# Fitting a nanobody to a DUF7344 domain-containing protein

The target is a DUF7344 domain-containing protein from Halalkalicoccus, and the binder is a nanobody.

Target sequence: MNTRTVPSGLSLDTVFRVLSERRKRHVLYALRGAEGNAMTVKQLARRVRELEGSGMDENALKRIAEDLRERHIPELVATDAVEYDERSETARYHSVPSLEEWLEHAEYKELGRVVS

Starting nanobody: QVQLVESGGGSVQAGGSLRLSCAASGNILSFHRVGWFRQAPGKEREGVAALDPKNGITYYADSVKGRFTVSLDNAKNTVYLQMNSLKPEDTALYYCAARTSGSMGFWDSEEAYDYWGQGTQVTVSA

Structure prediction before any mutation:
């Protein structure tokens, strides 16, 4: 076996670290289910609000969007599970095999559905 | 300045295989991403595959998933694109590109890459 072959995927520790946080799971579910696996921050905040059952409070959407920009998206980008383009404010999910398997299972257990 | 030199292009019949090489003048492990793009006659250049050298994460266009594999040989300071099950629509000039600075943009966006090779031709006959 050639040792210079780079393994495809994230370490198990990284996968579980990402999946341990409810907001990060919701972001990944939303992006994975979107056309082109991508959403703007505004679209993502609306989808996350729906998933979390947040109230109709006008400030909830604004707060979620701020949290996404300041914390969740940067942390997901650092894992390479998500790419982010500042100009369009668009996040895109990158399917990594090891994360994909766990993410699909988590979504089934948490929301009761399987995304393709 | 970083220099990228592609090689390995050529002509092959449909169903055949080719391996492209991208040799870099700088330390390839210091790059944030190395990508492969292609441009068919009369079309815009498009992203094909990419690799992040530090963690080995790979990216593929839907049109090539399962057929193409990008890999890194650190000892030779070279990134490879293994192209299997080639189709006539894979005919294009293939470019290697590198991003050496911090993350900006998507793996398949030309704007995300700082350095470009001159290209190597791949021709797939029916």
């Amino acid at each position: 076996m050639n040792t210079r072959t780079v393994p495809s995927g994230l370490s198990l520790d990284t996968v579980f670290r990402v999946l341990s946080e409810r907001r990060k799971r919701h972001v990944l579910y939303a992006l994975r289910g979107a056309e082109g696996n991508a959403m703007t921050v505004k679209q993502l905040a609306r989808r996350v609000r729906e998933l979390e059952g947040s109230g109709m409070d006008e400030n909830a959407l604004k707060r979620i969007a701020e949290d996404l920009r300041e914390r969740h998206i940067p942390e997901l980008v650092a894992t390479d599970a998500v790419e982010y383009d500042e100009r369009s404010e668009t996040a895109r999910y990158h399917s990594v095999p090891s994360l994909e398997e766990w993410l699909e299972h988590a979504e089934y257990k948490e929301l009761g559905r399987v995304v393709s | 300045q970083v220099q990228l030199v592609e090689s390995g292009g050529g002509s092959v019949q449909a169903g055949g295989s080719l391996r492209l090489s991208c040799a870099a003048s700088g330390n390839i492990l210091s790059f944030h991403r190395v990508g492969w793009f292609r441009q068919a006659p009369g079309k815009e250049r498009e992203g094909v595959a990419a690799l992040d050298p530090k963690n080995g994460i790979t990216y593929y266009a839907d049109s090539v998933k399962g057929r193409f594999t990008v890999s890194l040989d650190n000892a030779k300071n070279t990134v490879y694109l293994q192209m299997n099950s080639l189709k006539p629509e894979d005919t294009a000039l293939y470019y290697c590109a590198a991003r050496t600075s911090g993350s900006m943009g998507f793996w398949d966006s030309e704007e995300a890459y700082d350095y470009w090779g001159q290209g190597t031709q791949v021709t797939v006959s029916a």

Every structure and every binding outcome here is a model's computed estimate, plausible perhaps, but never measured at the bench. Residue numbers simply count along each chain as shown.

## Asn55 to Phe, Ile57 to Thr, Tyr59 to Gln

The starting design is the first incumbent. Three mutations land together in its second binding loop (CDR2). Asn55 hydrogen-bonds to the target's Asp80, Ile57 packs against target Asp80 and His94, and Tyr59 packs against His94. Is binding predicted to be better after this round, or not?

Not. It's predicted to be worse, so the starting design stays the incumbent. The model finds no reliable placement for the new side chains. One likely factor is that Thr57 and Gln59 are more polar than the residues that did the packing, but the three changes can't be separated.

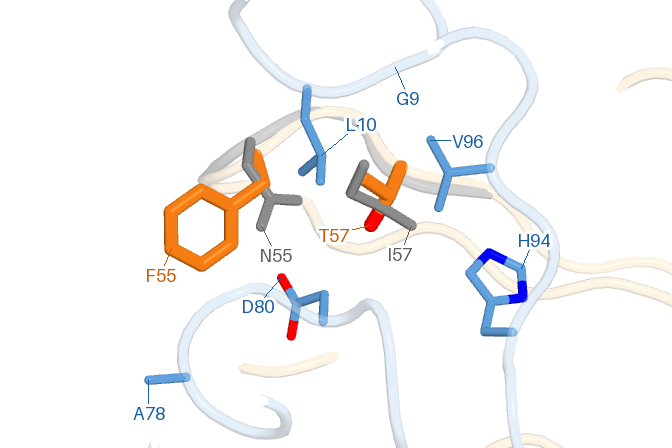
Close-up of Asn55 to Phe and Ile57 to Thr, with the old side chains gray, the new ones orange and the target's residues, including Asp80 and His94, blue. Each close-up shows one of several predicted models, with close polar atoms joined by dashes; the text goes by what most predictions agree on, which may be fewer bonds.

## Phe106 to Tyr

Now a single mutation in the third loop (CDR3). The binder's Phe106 packs against five target residues: Glu83, Tyr84, Asp85, Thr90 and Arg92. Tyr keeps the ring and adds a hydroxyl. Is this a gain-of-affinity substitution?

No, it is predicted to reduce affinity, and by a large margin. The incumbent is unchanged. Tyr106 has no trustworthy modelled pose, so its contacts can't be read. Since the ring is retained, the added polar group is the probable culprit.

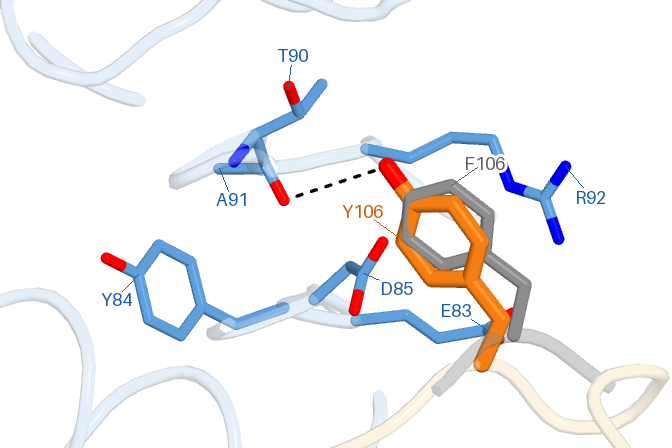
Close-up of Phe106 to Tyr beside target residues Glu83, Tyr84, Asp85, Thr90 and Arg92.

## Asp108 to Glu

Also in CDR3, the binder's Asp108 forms a salt bridge with the target's Arg92. I'm planning to introduce Glu here: same charge, slightly longer side chain. What happens to binding?

Predicted binding increases, and Glu108 is carried forward in a new incumbent. The salt bridge to Arg92 remains, although Glu108 now also sits near the target's like-charged Glu83, and the binder's Ile57 loses its packing on Asp80. The longer acid may simply suit Arg92 better.

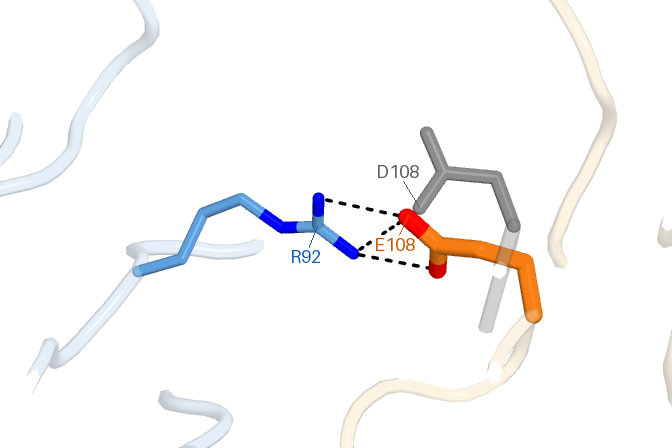
Close-up of Asp108 to Glu beside the target's Arg92.

## Tyr59 to Asn, Gly105 to Met, Trp107 to Lys

This round changes one CDR2 residue and two in CDR3. Tyr59 packs on the target's His94. Gly105 makes a backbone-to-backbone hydrogen bond with Tyr84, while Trp107 packs on Glu83 and also bonds to it through its own backbone. If I introduce all three, does binding go down?

Yes, it is predicted to drop, and far. The incumbent with Glu108 stands. No dependable pose emerges for the new residues. Two aromatic side chains vanish at once, which probably costs packing, though no single mutation can be blamed.

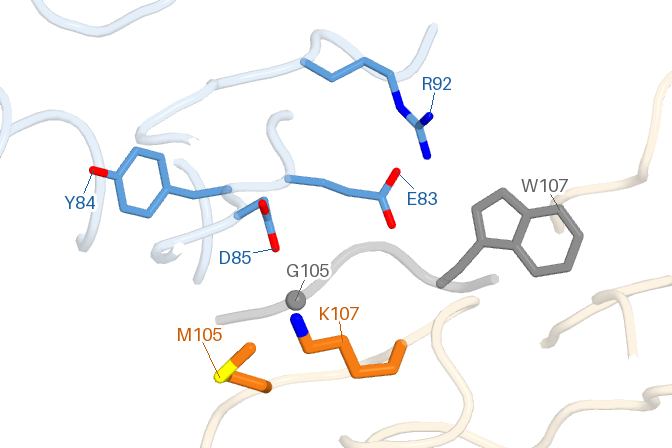
Close-up of Gly105 to Met and Trp107 to Lys, near target residues Glu83, Tyr84, Asp85 and Arg92.

## Lys54 to Ser, Glu111 to Asp, Asp114 to Ala

Here the old residues do little. Lys54 in CDR2 and Asp114 in CDR3 have no lasting contact with the target, and Glu111 in CDR3 only grazes Arg87. Would you expect these mutations to help the binder engage the target?

Yes, they should help: predicted binding is far better, and all three are carried forward. Asp111 now forms a salt bridge with the target's Arg87, a natural pairing of opposite charges. Ser54 just brushes Val6, and Ala114 still touches nothing. Elsewhere, the binder's Asp52 and Ile57 pack on Asp80, and Asn55 gains a backbone-to-backbone hydrogen bond with Gly9. How much each mutation contributes is unknown.

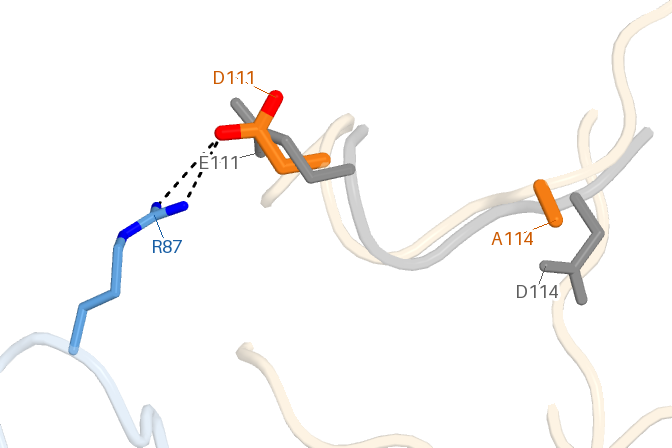
Close-up of Glu111 to Asp and Asp114 to Ala, with the target's Arg87.

## Ser54 to Asp, Asn55 to Asp, Tyr59 to Thr

Back to CDR2. Ser54 grazes the target's Val6. Asn55 bonds to Gly9 and Asp80. Tyr59 now hydrogen-bonds to Asp80 and packs on Asp80, Glu83 and His94. Does this triple variant gain or lose predicted affinity compared with the incumbent?

It loses affinity, by a wide predicted margin, and the incumbent remains. The new side chains can't be placed with confidence. Putting an acid at 55, where Asn met the acidic Asp80, plausibly invites repulsion; losing Tyr59 may matter as well.

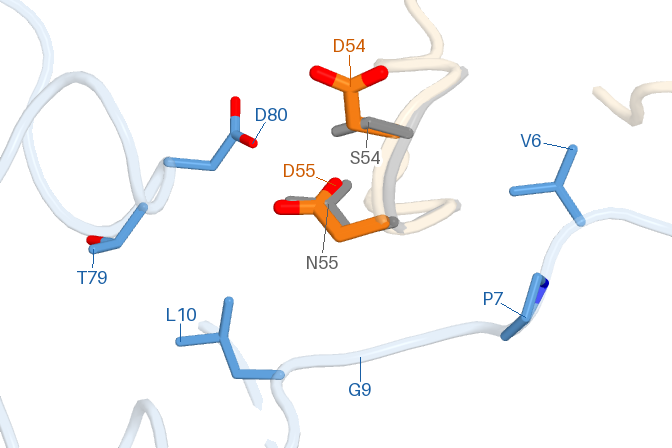
Close-up of Ser54 to Asp and Asn55 to Asp, near target residues Val6, Pro7, Gly9, Leu10, Thr79 and Asp80.

## Asp52 to Gln, Pro53 to Gln, Phe106 to Pro

In the incumbent, Asp52 packs on the target's Asp80 despite their matching charges, Pro53 skims Val6, and Phe106 keeps its five-residue packing site. Is binding predicted to be better after these mutations, or not?

Not. It's far worse in the prediction, and nothing is carried forward. The modelled positions are too uncertain to interpret. Pro106 lacks the aromatic ring that filled the site, which is a reasonable suspect, though two CDR2 changes came with it.

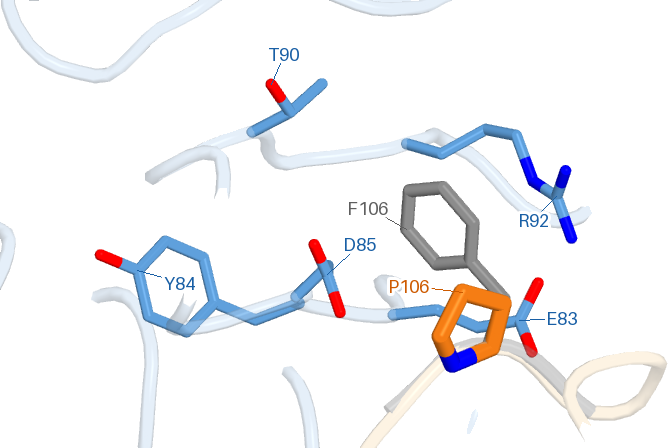
Close-up of Phe106 to Pro beside target residues Glu83, Tyr84, Asp85, Thr90 and Arg92.

## Asp52 to His, Ser54 to Gly, Gly105 to Ser

Asp52 again faces the target's Asp80, Ser54 grazes Val6, and Gly105 shares its backbone bond with Tyr84. Is this trio a gain-of-affinity substitution?

No, predicted affinity is about unchanged, and the incumbent is kept. His52 hydrogen-bonds to Asp80 and packs on it, Gly54 touches nothing steadily, and Ser105 preserves the bond to Tyr84. The binder's Met104 gains hydrogen bonds with Glu86, but Arg33 loses a salt bridge with Glu83, Asn55 its bond with Gly9, and Leu72 its packing on Val6. Gains and losses seem to cancel.

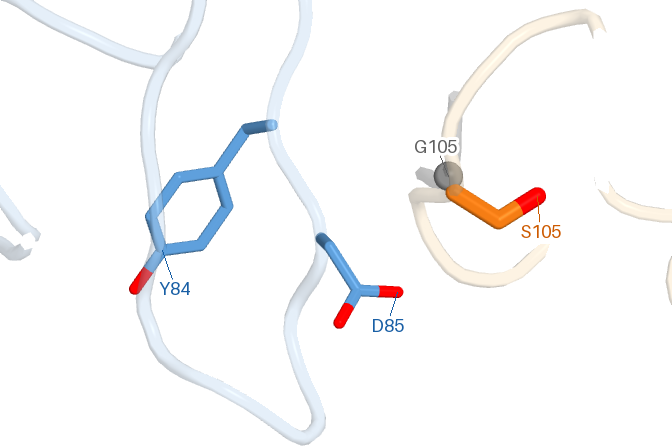
Close-up of Gly105 to Ser, with target residues Tyr84 and Asp85.

## Arg33 to Gly, Gly105 to Gln, Phe106 to Leu

Arg33, in the first loop (CDR1), forms salt bridges with the target's Asp80 and Glu83. Gly105 bonds to Tyr84, and Phe106 packs as before. I'm planning to introduce all three mutations. What happens to binding?

Predicted binding decreases sharply, so the incumbent holds. The model commits to no pose for the new residues. Gly33 has no charge to offer two acids, a likely loss, but Leu106 and Gln105 could be hurting too.

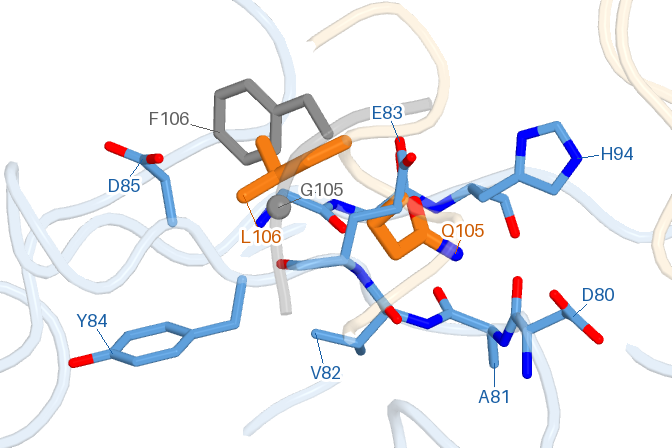
Close-up of Gly105 to Gln and Phe106 to Leu, near target residues including Glu83, Tyr84, Asp85 and Arg92.

## His32 to Trp, Asn55 to Arg, Asp111 to Trp

One mutation falls in each loop. His32 brushes the target's Val77 and Asp80, Asn55 bonds to Gly9 and Asp80, and Asp111 holds its salt bridge with Arg87. If I introduce these, does binding go down?

Yes, it is predicted to drop a long way, and the incumbent stays put. The binder shifts on the target. Trp111 packs on Glu86 and Arg87 but can't replace the salt bridge, Arg55 merely grazes its neighbors, and Trp32 finds no stable partner. The binder's Arg33 also loses its salt bridge with Asp80. Bulk at these positions may be what disturbs the fit.

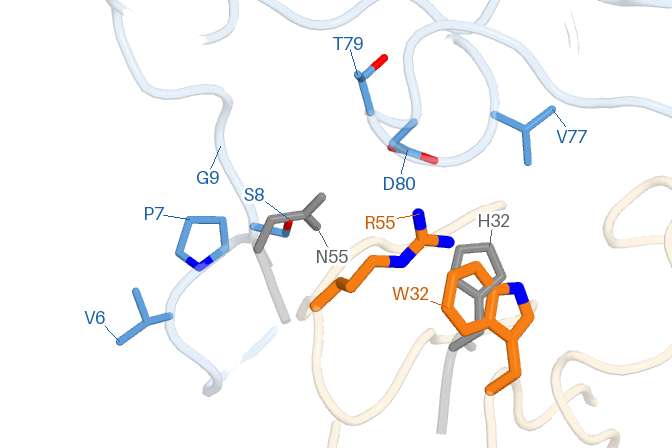
Close-up of His32 to Trp and Asn55 to Arg, near target residues including Pro7, Gly9, Val77 and Asp80.

## Ile57 to Val, Thr58 to Ser, Tyr59 to Glu

Three neighbors in CDR2 change. Ile57 packs on the target's Gly9, Leu10, Asp80 and Val96. Thr58 bonds to His94 through its backbone, and Tyr59 contacts Asp80, Glu83 and His94. Would you expect the variant to engage the target better?

No, the mutations should hinder engagement, with a large predicted loss. The incumbent is retained. The pose moves, Val57 packs on His94 and Pro97 instead, and Ser58 and Glu59 lose their footing. An acid at 59, where Tyr met Asp80 and Glu83, is a poor electrostatic match and may contribute.

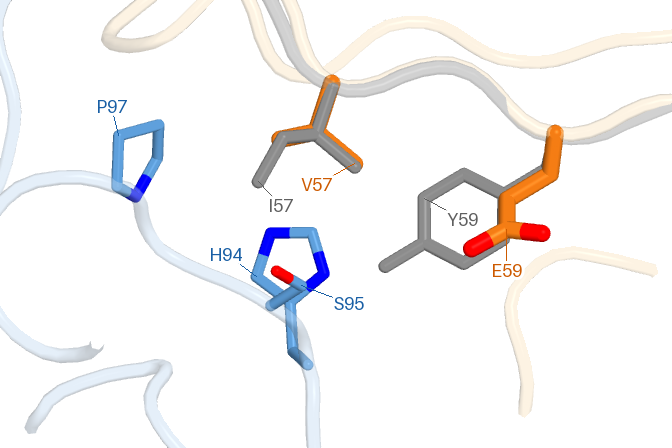
Close-up of Ile57 to Val and Tyr59 to Glu, near target residues His94, Ser95 and Pro97.

## Asp52 to Thr, Ile57 to Leu, Asp111 to Gln

Asp52 packs on the target's Asp80, Ile57 covers Gly9, Leu10, Asp80 and Val96, and Asp111 pairs with Arg87. Does this variant gain or lose predicted affinity relative to the incumbent?

It loses affinity, clearly but not drastically, and the incumbent survives. Leu57 keeps most of the packing but drops Leu10. Thr52 and Gln111 only skim Asp80 and Arg87. His32 picks up a hydrogen bond to Asp80, while Tyr59 loses its own contacts there. Neutral Gln111 can't form the salt bridge, which is one probable cost.

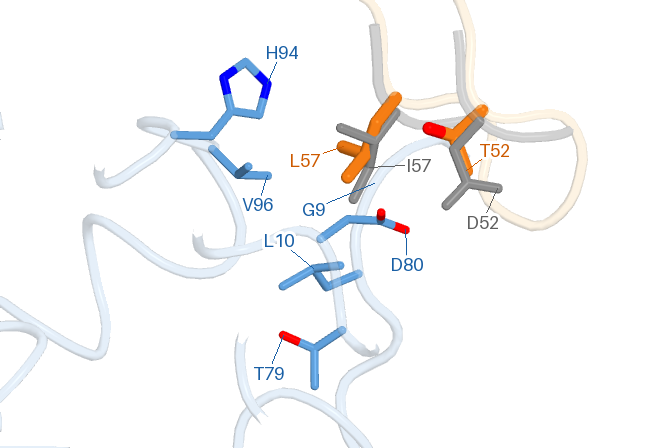
Close-up of Asp52 to Thr and Ile57 to Leu, near target residues Gly9, Leu10, Thr79, Asp80, His94 and Val96.

## Leu29 to Ser, Ser101 to Pro, Glu110 to Pro

Leu29 lies in CDR1; Ser101 and Glu110 lie in CDR3. None has a steady contact with the target. Is binding predicted to be better after these mutations, or not?

Better, yes. All three are carried forward into a new incumbent. Yet Ser29, Pro101 and Pro110 don't touch the target steadily either, so the contacts leave the improvement unexplained.

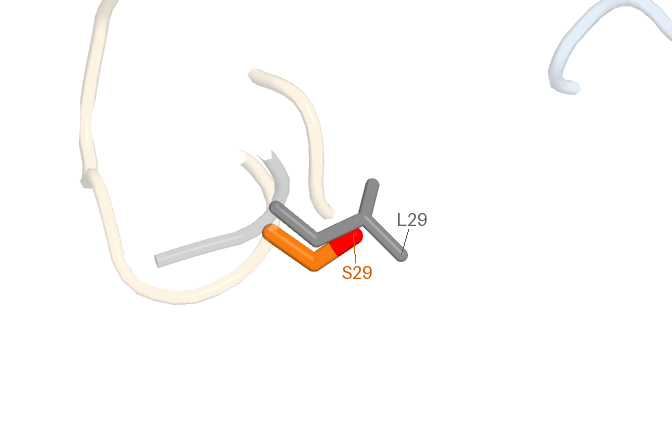
Close-up of Leu29 to Ser, with no target residue close enough to be drawn.

## Asp52 to Tyr, Tyr59 to His, Phe106 to Asp

In the new incumbent, Asp52 still packs on the target's Asp80, Tyr59 contacts Asp80, Glu83 and His94, and Phe106 sits against Glu83, Tyr84, Asp85, Thr90 and Arg92. Is this a gain-of-affinity combination?

No, it is predicted to reduce affinity severely, and the incumbent is untouched. The modelled pose is unreliable. Asp106 would bring negative charge toward the target's Glu83 and Asp85, a likely problem, with the other two changes as possible accomplices.

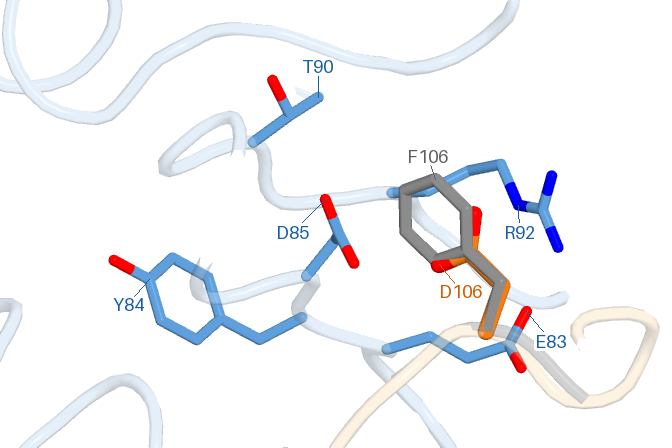
Close-up of Phe106 to Asp beside target residues Glu83, Tyr84, Asp85, Thr90 and Arg92.

## Asn55 to Lys, Gly56 to Leu, Tyr59 to Leu

Asn55 bonds to the target's Gly9 and Asp80, Gly56 brushes Val6, Pro7 and Ser8, and Tyr59 makes its usual contacts. I'm planning to introduce these three CDR2 mutations. What happens to binding?

Predicted binding falls far, leaving the incumbent in place. The pose shifts. Lys55 skims many residues without a firm hold, Leu56 packs on Val6, and Leu59 keeps only His94. The binder's Thr58 loses its backbone bond to His94, although His32 gains one to Asp80. Leu59 cannot hydrogen-bond to Asp80 as Tyr did, which may be part of the cost.

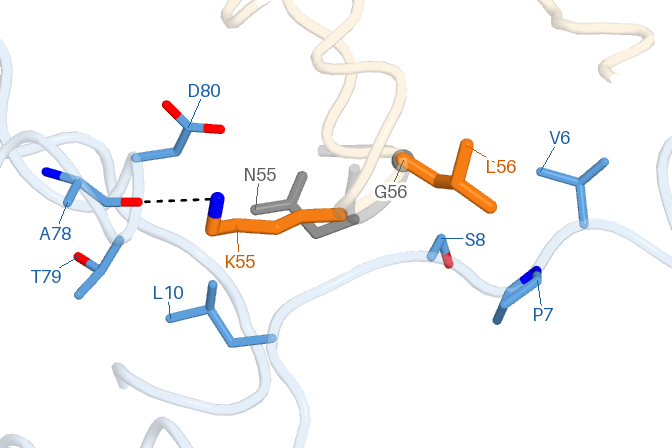
Close-up of Asn55 to Lys and Gly56 to Leu, near target residues including Val6, Pro7, Ser8 and Asp80.

## Asn55 to Lys, Tyr59 to His, Met104 to Arg

Asn55 and Tyr59 have their familiar partners. Met104, in CDR3, packs on the target's Pro74, Val77, Tyr84 and Glu86. If I introduce this trio, does binding go down?

Yes, a large predicted drop, and the incumbent carries on. The new residues have no settled placement. Arg104 puts charge where a greasy side chain met Pro74 and Val77, a plausible mismatch, though not an isolated one.

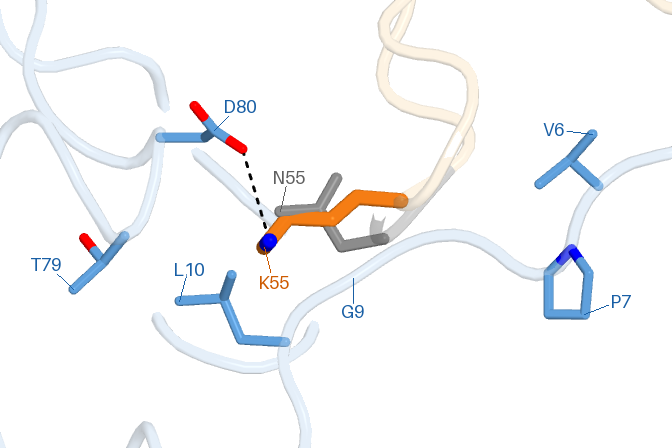
Close-up of Asn55 to Lys, near target residues Val6, Pro7, Gly9, Leu10, Thr79 and Asp80.

## Arg33 to Lys, Gly56 to Leu, Tyr59 to His

Arg33 bridges the target's Asp80 and Glu83, Gly56 grazes Val6, Pro7 and Ser8, and Tyr59 touches Asp80, Glu83 and His94. Would you expect this round to help?

No, it should hinder engagement: predicted binding is worse, and the incumbent stays. Lys33 keeps the salt bridge with Asp80 but not with Glu83. Leu56 packs on Ser8, His59 packs only on His94, and Asn55 loses its hydrogen bond to Asp80. The smaller ring at 59 may reach fewer partners.

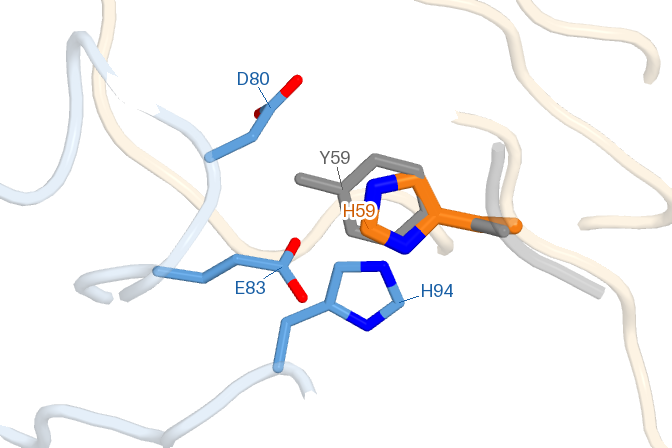
Close-up of Tyr59 to His, with target residues Asp80, Glu83 and His94.

## Arg33 to Val, Asp52 to Tyr, Thr58 to Asp

Arg33 and Asp52 both meet the target's Asp80, Arg33 also pairs with Glu83, and Thr58 bonds to His94 through its backbone. Does the variant gain or lose predicted affinity against the incumbent?

It loses affinity, by a large predicted margin, so the incumbent is kept. Val33 has no steady contact, Tyr52 packs on Asp80, and Asp58 preserves the backbone bond. His32 gains a hydrogen bond to Asp80, but Tyr59 loses its contacts there, and Met104 its packing on Pro74. Uncharged Val33 cannot form salt bridges, probably a real cost.

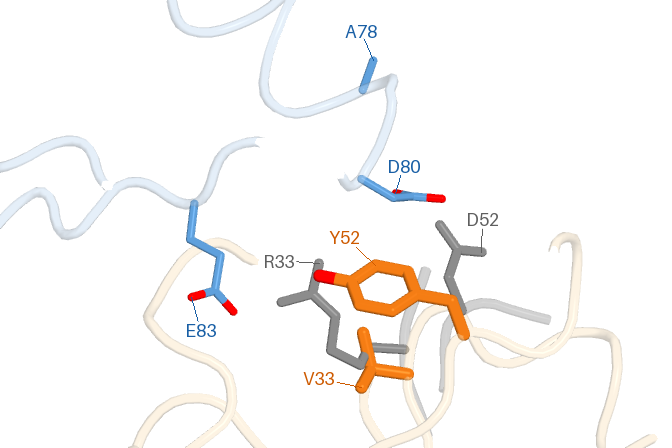
Close-up of Arg33 to Val and Asp52 to Tyr, near target residues Ala78, Asp80 and Glu83.

## The design that remains

The best design overall is the incumbent set by Leu29 to Ser, Ser101 to Pro and Glu110 to Pro, which also carries Glu108, Ser54, Asp111 and Ala114. It is predicted to bind far better than the starting design.

Final nanobody: QVQLVESGGGSVQAGGSLRLSCAASGNISSFHRVGWFRQAPGKEREGVAALDPSNGITYYADSVKGRFTVSLDNAKNTVYLQMNSLKPEDTALYYCAARTPGSMGFWESPDAYAYWGQGTQVTVSA

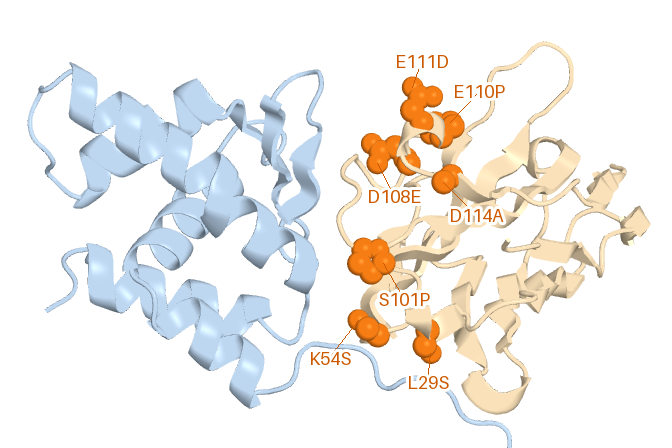
The whole final complex, with the target pale blue, the binder pale orange and the side chains that differ from the start shown as orange spheres.

## What this target wants from a binder

The predictions favor an aromatic, hydroxyl-free side chain at 106. Tyr alone is costly there, and Pro, Leu and Asp all appear in losing combinations. They also favor acids facing the target's arginines: Glu at 108 for Arg92, shown by a single mutation, and, less certainly, Asp at 111 for Arg87.

The target's acidic Asp80 and Glu83 seem to want Arg at 33; Gly, Lys and Val all came with losses. Tyr at 59 and Asn at 55 look best left alone, since every round that replaced either one lost, whatever the chemistry. Ile at 57 and Met at 104 appear to serve as greasy packing residues. All of these changes came in combinations, so the evidence for each position is suggestive.

Some positions look more forgiving. Position 52 accepted His and 105 accepted Ser in a round that left predicted binding about level, though other replacements there came with losses. The main things to avoid are polar or charged groups at 106, extra acids near Asp80, and bulky replacements at 55. Finally, mutations away from the contacts can matter too, even when the model's contacts don't say why.